Target, a DUF2237 domain-containing protein: MPFHPDPKINGLNVLGEPLASCCFSPITGYFRNGFCHTATTDLGQHTVCAEMTSEFLNFSQKVGNDLITPLPEHGFPGLQPGDFWCLCVTRWVEAYQNDMAPRVKLQACHQAVLAYVPLDLLMEYAV

Starting antibody Fv: VH: EVQLVESGGVVVQPGGSLRLSCAASGFSISDYLMSWVRQAPGKGLEWVSLIYEGSSFIYYADSVKGRFTISRDNSKNSLYLQMSSLRAEDTALYYCASLYLTRGVGFGLIMGVWGKGTTVTVSS VL: DIQMTQSPSSLSASVGDRVTITCQASQVIYNFLNWYQQKPGKAPKLLIYDASTLQTGVPSRFSGSGSGTDFTFTISSLQPEDIATYYCQQAIKARTTFGPGTKVDIK

The site was mostly helical. It comprised Phe59, Lys62 and Val63, a stretch from Val89 to Asp99, and another from Ala115 to Glu124. Below, antibody residues are marked VH or VL, unmarked residues belong to the target, and numbering is sequential along each chain.

All structures and binding outcomes here are computational predictions, not measurements. Each candidate was built from and compared with the best design so far, called the reference.

## Candidate 1

VL Phe32Trp enlarged a CDR-L1 ring that only grazed Pro118 and Leu121. The candidate was far superior by the score and became the reference. The tryptophan packed against Val93, Tyr96 and Leu121, suggesting that the larger ring reached a hydrophobic surface that phenylalanine had left poorly covered.

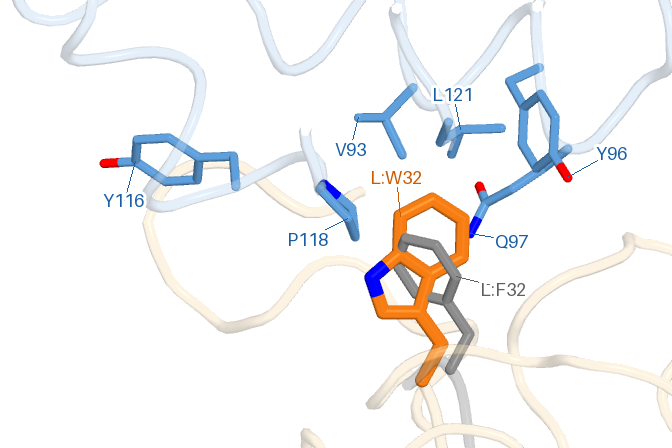
VL Phe32Trp near Val93, Tyr96, Pro118 and Leu121, with the old side chain gray, the new one orange and target residues blue. In every panel, a dashed line is a polar contact in that particular model; some don't hold up in repeat predictions, and the text doesn't count them.

## Candidate 2

Next came VH Phe107Leu + VL Tyr30Trp + VL Lys93Leu. VH Phe107 lay against Val93 and Tyr116, and VL Tyr30 against Pro118 and Leu121. VL Lys93 formed a salt bridge with Asp99 and a hydrogen bond to the Tyr96 backbone.

By the score this combination was far inferior, and it was discarded. No reliable binding pose emerged. Leucine could supply neither of the lysine's polar interactions, but either ring replacement might also have been responsible.

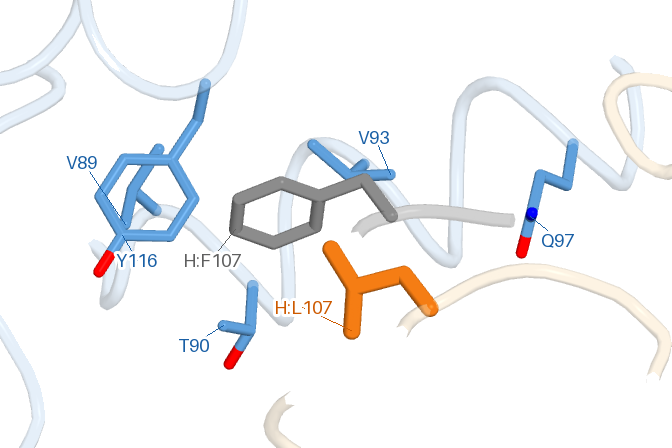
VH Phe107Leu beside Val89, Thr90, Val93, Gln97 and Tyr116.

## Candidate 3

In VH Phe57Val + VH Val105Lys + VL Ala94Ser, the original phenylalanine contacted Phe59, Lys62 and Val63. VH Val105 had no steady partner, and VL Ala94 bonded to Gln97 backbone to backbone.

The score rated the candidate superior, making it the reference. VL Ser94 kept the backbone bond and added a hydrogen bond to Asn98. VH Val57 made only light contact and VH Lys105 nothing lasting, while VH Arg103 no longer sat near the like-charged Arg91. The added bond and reduced repulsion may both have helped, although no replacement was isolated.

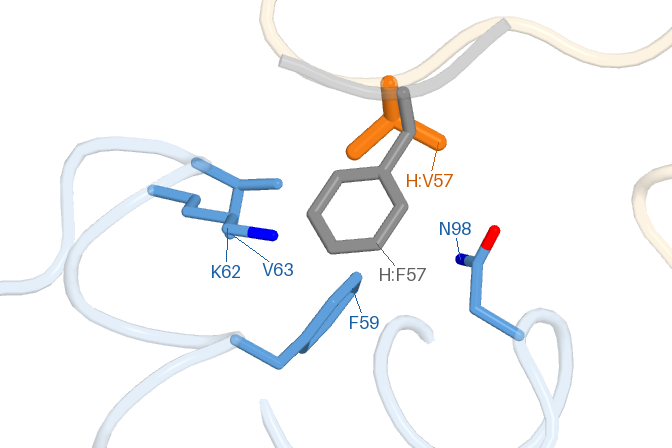
VH Phe57Val beside Phe59, Lys62, Val63 and Asn98.

## Candidate 4

VH Arg103Gly + VH Gly106Ser + VL Ala91Gly altered both CDR3 loops. The arginine brushed Thr90 and Tyr116, the glycine had no stable contact, and the alanine's backbone bonded to Gln97.

The result was inferior by the score and was set aside. Neither new VH residue engaged the target, VL Gly91 merely grazed Gln97, and VL Trp32 lost Val93. Moving glycines into and out of the loops may have changed their preferred shapes.

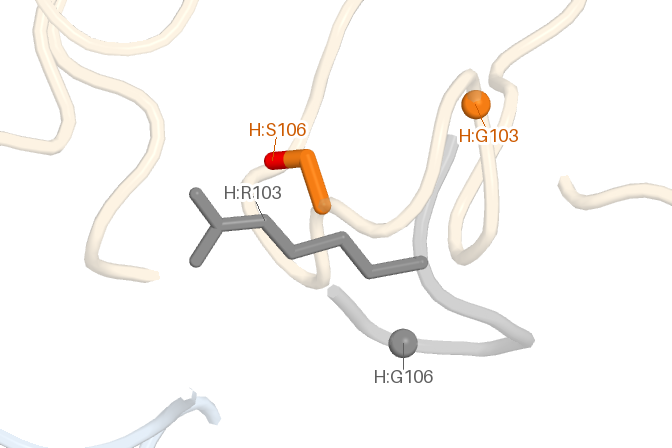
VH Arg103Gly and VH Gly106Ser, with the old binder overlaid on the new pose and no target residue near enough to draw.

## Candidate 5

VH Ile29Leu + VH Leu33Lys replaced two CDR-H1 residues that lacked steady target contacts. Superior by the score, this candidate became the reference.

The new residues likewise made no lasting contact, but the interface shifted. VH Gly106 gained a backbone-to-backbone hydrogen bond with Tyr116, VH Phe107 reached Val89, and VL Trp32 exchanged Val93 and Tyr96 for Pro118. VH Leu109 left Gln97. The benefit was probably indirect, perhaps through the seating of CDR-H3.

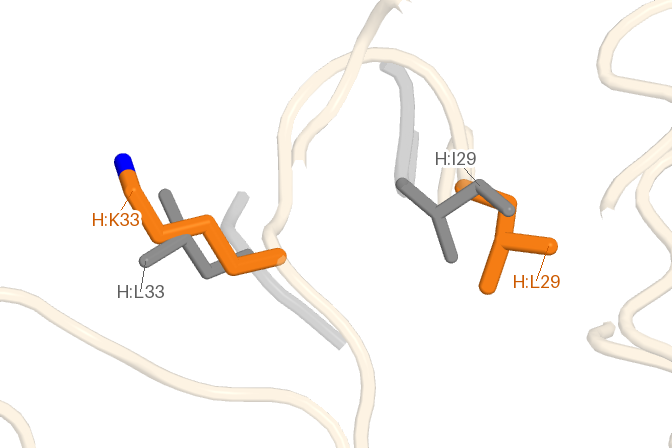
VH Leu33Lys and VH Ile29Leu, with no target residue near enough to draw.

## Candidate 6

VH Arg103Gly + VH Gly106Ser was applied to the updated reference, in which the arginine had no steady partner and the glycine bonded to Tyr116. The pair scored as far inferior and was dropped.

Neither new residue held the target. The Tyr116 bond disappeared, along with the contacts of VH Phe107 with Val89 and VH Tyr52 with Glu94. Glycine can adopt backbone angles that serine disfavors, and this loop may have needed them, though losing the arginine could also have mattered.

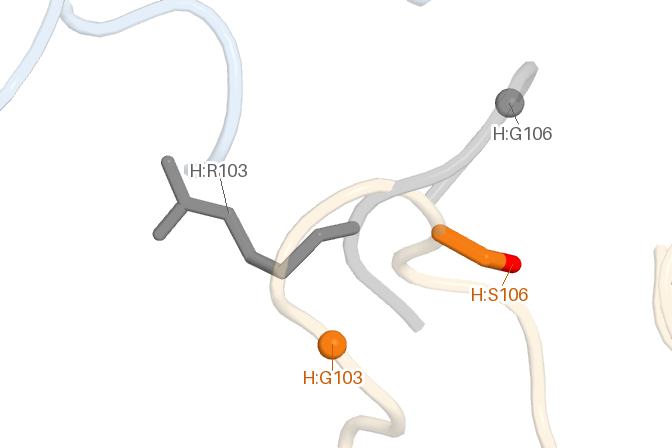
VH Gly106Ser and VH Arg103Gly, with the old binder overlaid on the new pose and no target residue within drawing range.

## Candidate 7

VH Tyr52Met + VL Ala91Phe changed a tyrosine that packed against Val63 and hydrogen-bonded to Glu94 and Asn98, and an alanine that now only brushed Gln97. The score placed the candidate far below the reference, which stood.

VH Met52 touched Val63 and Glu94 but, lacking a hydroxyl, kept neither bond, a likely cost. VL Phe91 still only skimmed Gln97. In addition, VH Glu53 approached the like-charged Glu94, and the Tyr116 backbone bond was lost.

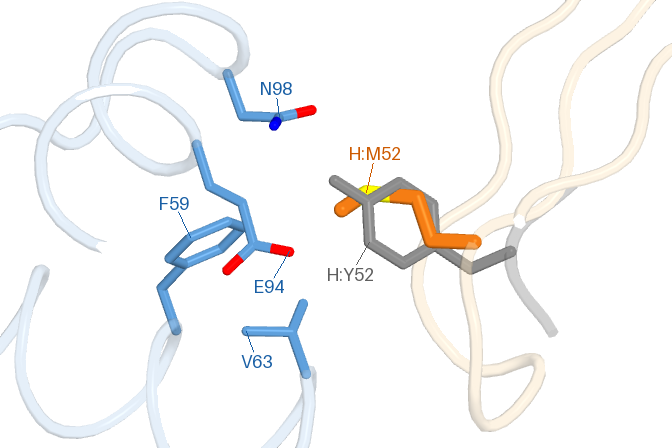
VH Tyr52Met among Phe59, Val63, Glu94 and Asn98.

## Candidate 8

VL Tyr30Arg + VL Ser94Gly removed the ring resting on Pro118 and Leu121 and the serine bonded to Gln97 and Asn98. This candidate proved far inferior by the score and was rejected.

The pose shifted. VL Arg30 bonded to the backbones of Ala115 and Tyr116, but VL Gly94 lost steady contact, and VH Tyr52 gave up both hydrogen bonds and its packing with Val63. New bonds, including one from VH Lys33 to Asn98, apparently did not compensate.

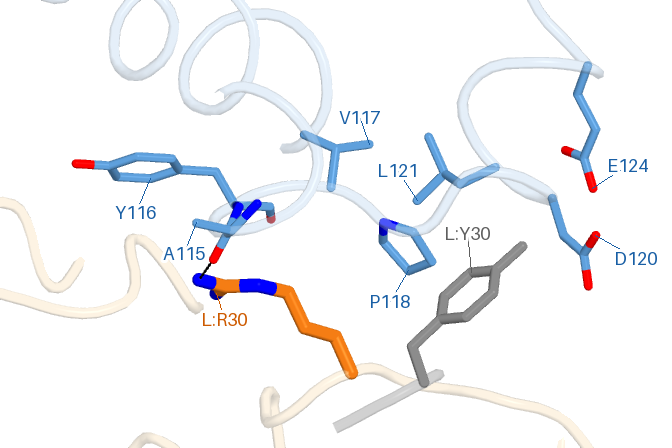
VL Tyr30Arg near Ala115, Tyr116, Pro118 and Leu121.

## Candidate 9

VL Lys93Met + VL Ser94Asp altered the neighboring residues that together engaged Tyr96 through Asp99. The outcome was far inferior by the score, so neither replacement was kept.

VL Asp94 preserved the bonds to Gln97 and Asn98, whereas VL Met93 only packed against Gln97. The bonds from VH Tyr52 to Glu94 and VH Gly106 to Tyr116 also broke. Removing a positive charge and adding a negative one near Asp99 was probably unfavorable.

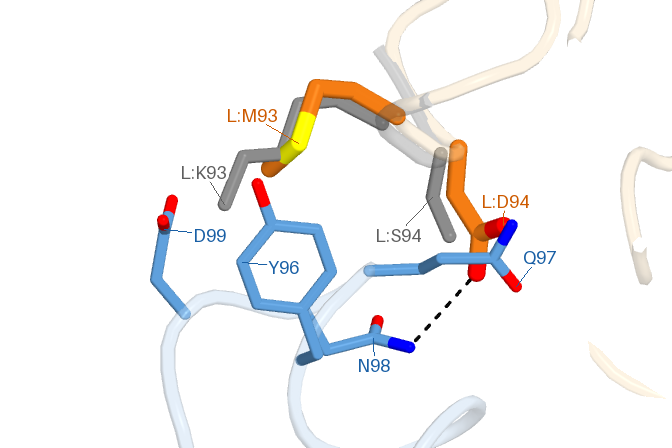
VL Lys93Met and VL Ser94Asp beside Tyr96, Gln97, Asn98 and Asp99.

## Candidate 10

VL Asn31Arg changed a CDR-L1 residue with no steady target contact. The score was essentially level, and the reference was retained. The arginine found no partner either, which likely explained the indifference to its added charge.

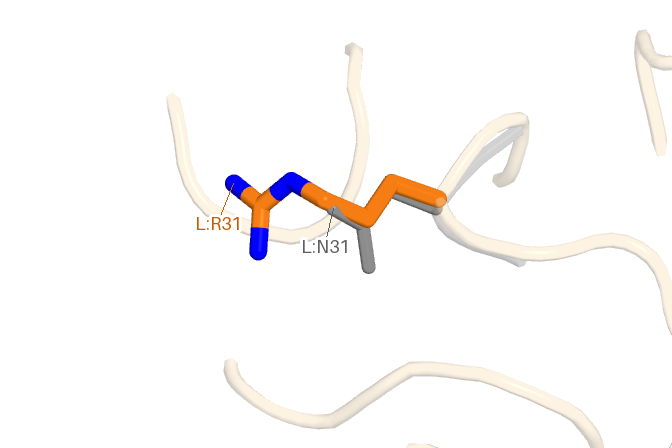
VL Asn31Arg, with no target residue close enough to show.

## Candidate 11

VH Glu53Gln + VH Leu101Thr + VH Arg103Gly replaced three residues, none in lasting contact with the target. The score judged the candidate inferior, and it was not carried forward.

The new residues also stayed clear. VH Phe107 gained a backbone bond to Gln97 but lost Val89, and VH Gly106 released Tyr116. Since VH Gly106 itself was unchanged, other residues seemed to help position it.

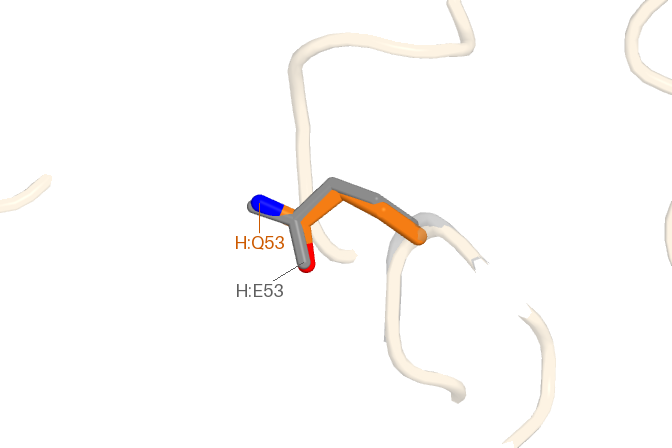
VH Glu53Gln, with no target residue near enough to draw.

## Candidate 12

VH Ser56Ile + VL Lys93Gly changed the serine that touched Lys62 and bonded to its backbone, and the lysine paired with Asp99. Far inferior by the score, the candidate was abandoned. The model could not place it confidently on the target. Neither new residue had a polar side chain, so anchors in two separate regions may have been lost.

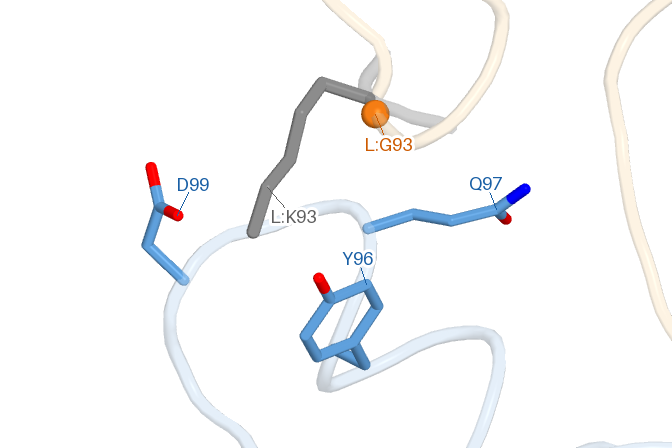
VL Lys93Gly beside Tyr96, Gln97 and Asp99.

## Candidate 13

In VH Tyr52Leu + VL Ile92Val + VL Lys93Met, the original tyrosine bonded to Glu94 and Asn98, the isoleucine rested on Tyr96, and the lysine held Tyr96 and Asp99. The reference remained far superior by the score and was kept.

VH Leu52 packed against Phe59, and both new VL residues against Tyr96. The tyrosine's and lysine's polar interactions vanished, as did the bonds to the Lys62 and Tyr116 backbones. Hydrophobic contact appeared a poor substitute.

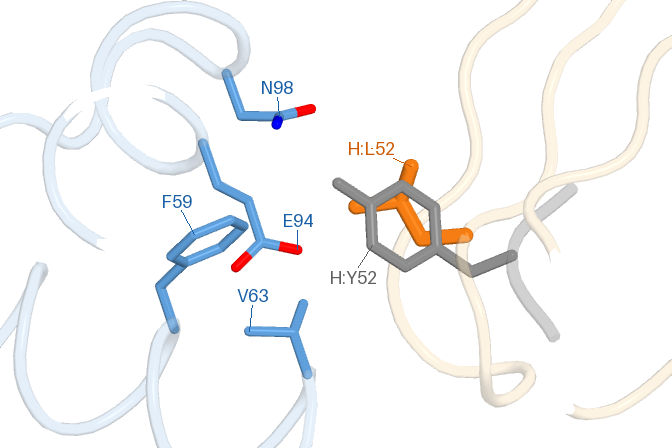
VH Tyr52Leu among Phe59, Val63, Glu94 and Asn98.

## Candidate 14

The replacements were VH Phe107Arg + VL Trp32His + VL Ser94Gly. The phenylalanine covered Val89, Thr90, Val93 and Tyr116, the tryptophan covered Pro118 and Leu121, and the serine bonded to Gln97 and Asn98.

The set was far inferior by the score and was discarded. No dependable pose was found. Charged or polar groups probably suited these largely hydrophobic surfaces poorly, although the serine's share could not be separated.

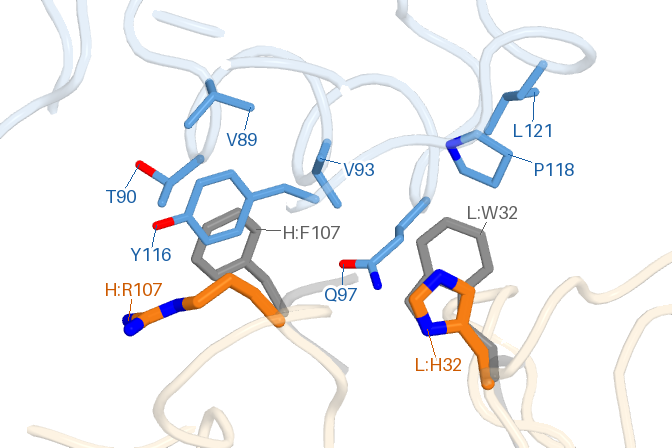
VH Phe107Arg and VL Trp32His, overlaid on the reference pose, near Val89, Val93, Tyr116, Pro118 and Leu121.

## Candidate 15

VH Tyr52Asp + VH Ser56His changed the CDR-H2 tyrosine that held Val63, Glu94 and Asn98, and the serine that held Lys62. The score was far inferior, leaving the reference in place.

VH His56 preserved the Lys62 contacts, but VH Asp52 only grazed Val63. The tyrosine's loss was the likelier cause, since aspartate was too short to replace it and carried the same charge as Glu94.

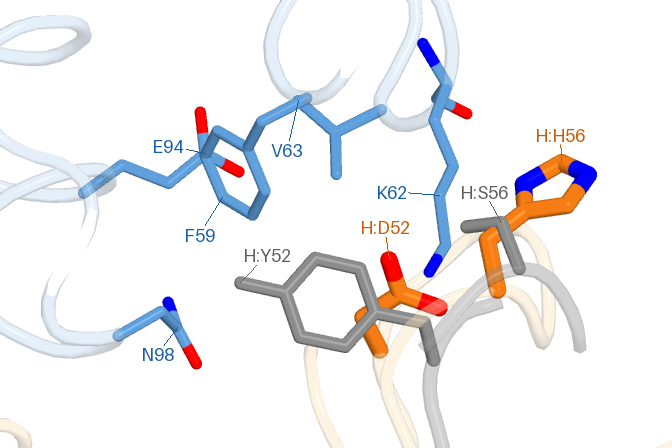
VH Tyr52Asp and VH Ser56His beside Phe59, Lys62, Val63, Glu94 and Asn98.

## The resulting design

The best design was candidate 5: VH: EVQLVESGGVVVQPGGSLRLSCAASGFSLSDYKMSWVRQAPGKGLEWVSLIYEGSSVIYYADSVKGRFTISRDNSKNSLYLQMSSLRAEDTALYYCASLYLTRGKGFGLIMGVWGKGTTVTVSS VL: DIQMTQSPSSLSASVGDRVTITCQASQVIYNWLNWYQQKPGKAPKLLIYDASTLQTGVPSRFSGSGSGTDFTFTISSLQPEDIATYYCQQAIKSRTTFGPGTKVDIK

It carried VH Ile29Leu + VH Leu33Lys + VH Phe57Val + VH Val105Lys + VL Phe32Trp + VL Ala94Ser. It was far superior to the start by the score, and its interface was predicted with confidence.

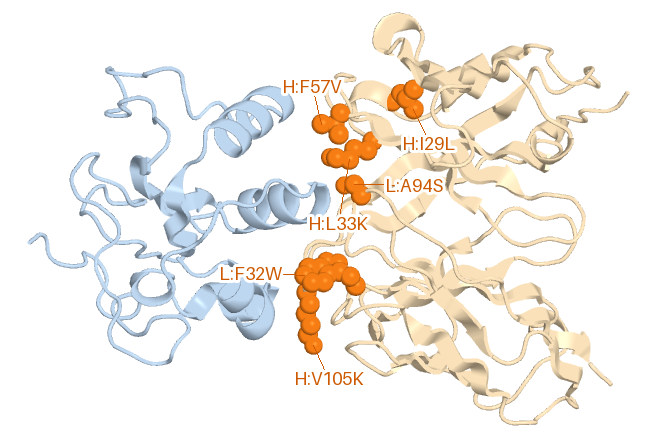
The final complex, with the target pale blue, the binder pale orange and side chains differing from the start as orange spheres.

The predictions favored aromatic side chains over the target's hydrophobic surfaces: VH Phe107 on Val89, Val93 and Tyr116, and VL Tyr30 and VL Trp32 on Pro118 and Leu121. Only the tryptophan's benefit was shown in isolation. Polar partners were favored elsewhere: VH Tyr52 for Glu94 and Asn98, positively charged VL Lys93 for Asp99, and small VL Ser94 for Gln97 and Asn98. VH Tyr59 also bonded to Asn98 and VH Ser56 to the Lys62 backbone, while VL Ile92 packed against Tyr96.

The predictions also favored a CDR-H3 that presented the VH Gly106 backbone to Tyr116, and every candidate with VH Arg103Gly was inferior. Although the evidence came from combined replacements, it argued against removing the VH Tyr52 hydroxyl or the VL Lys93 charge, putting polar groups in place of the packing rings, and bringing acidic side chains near Glu94 or Asp99.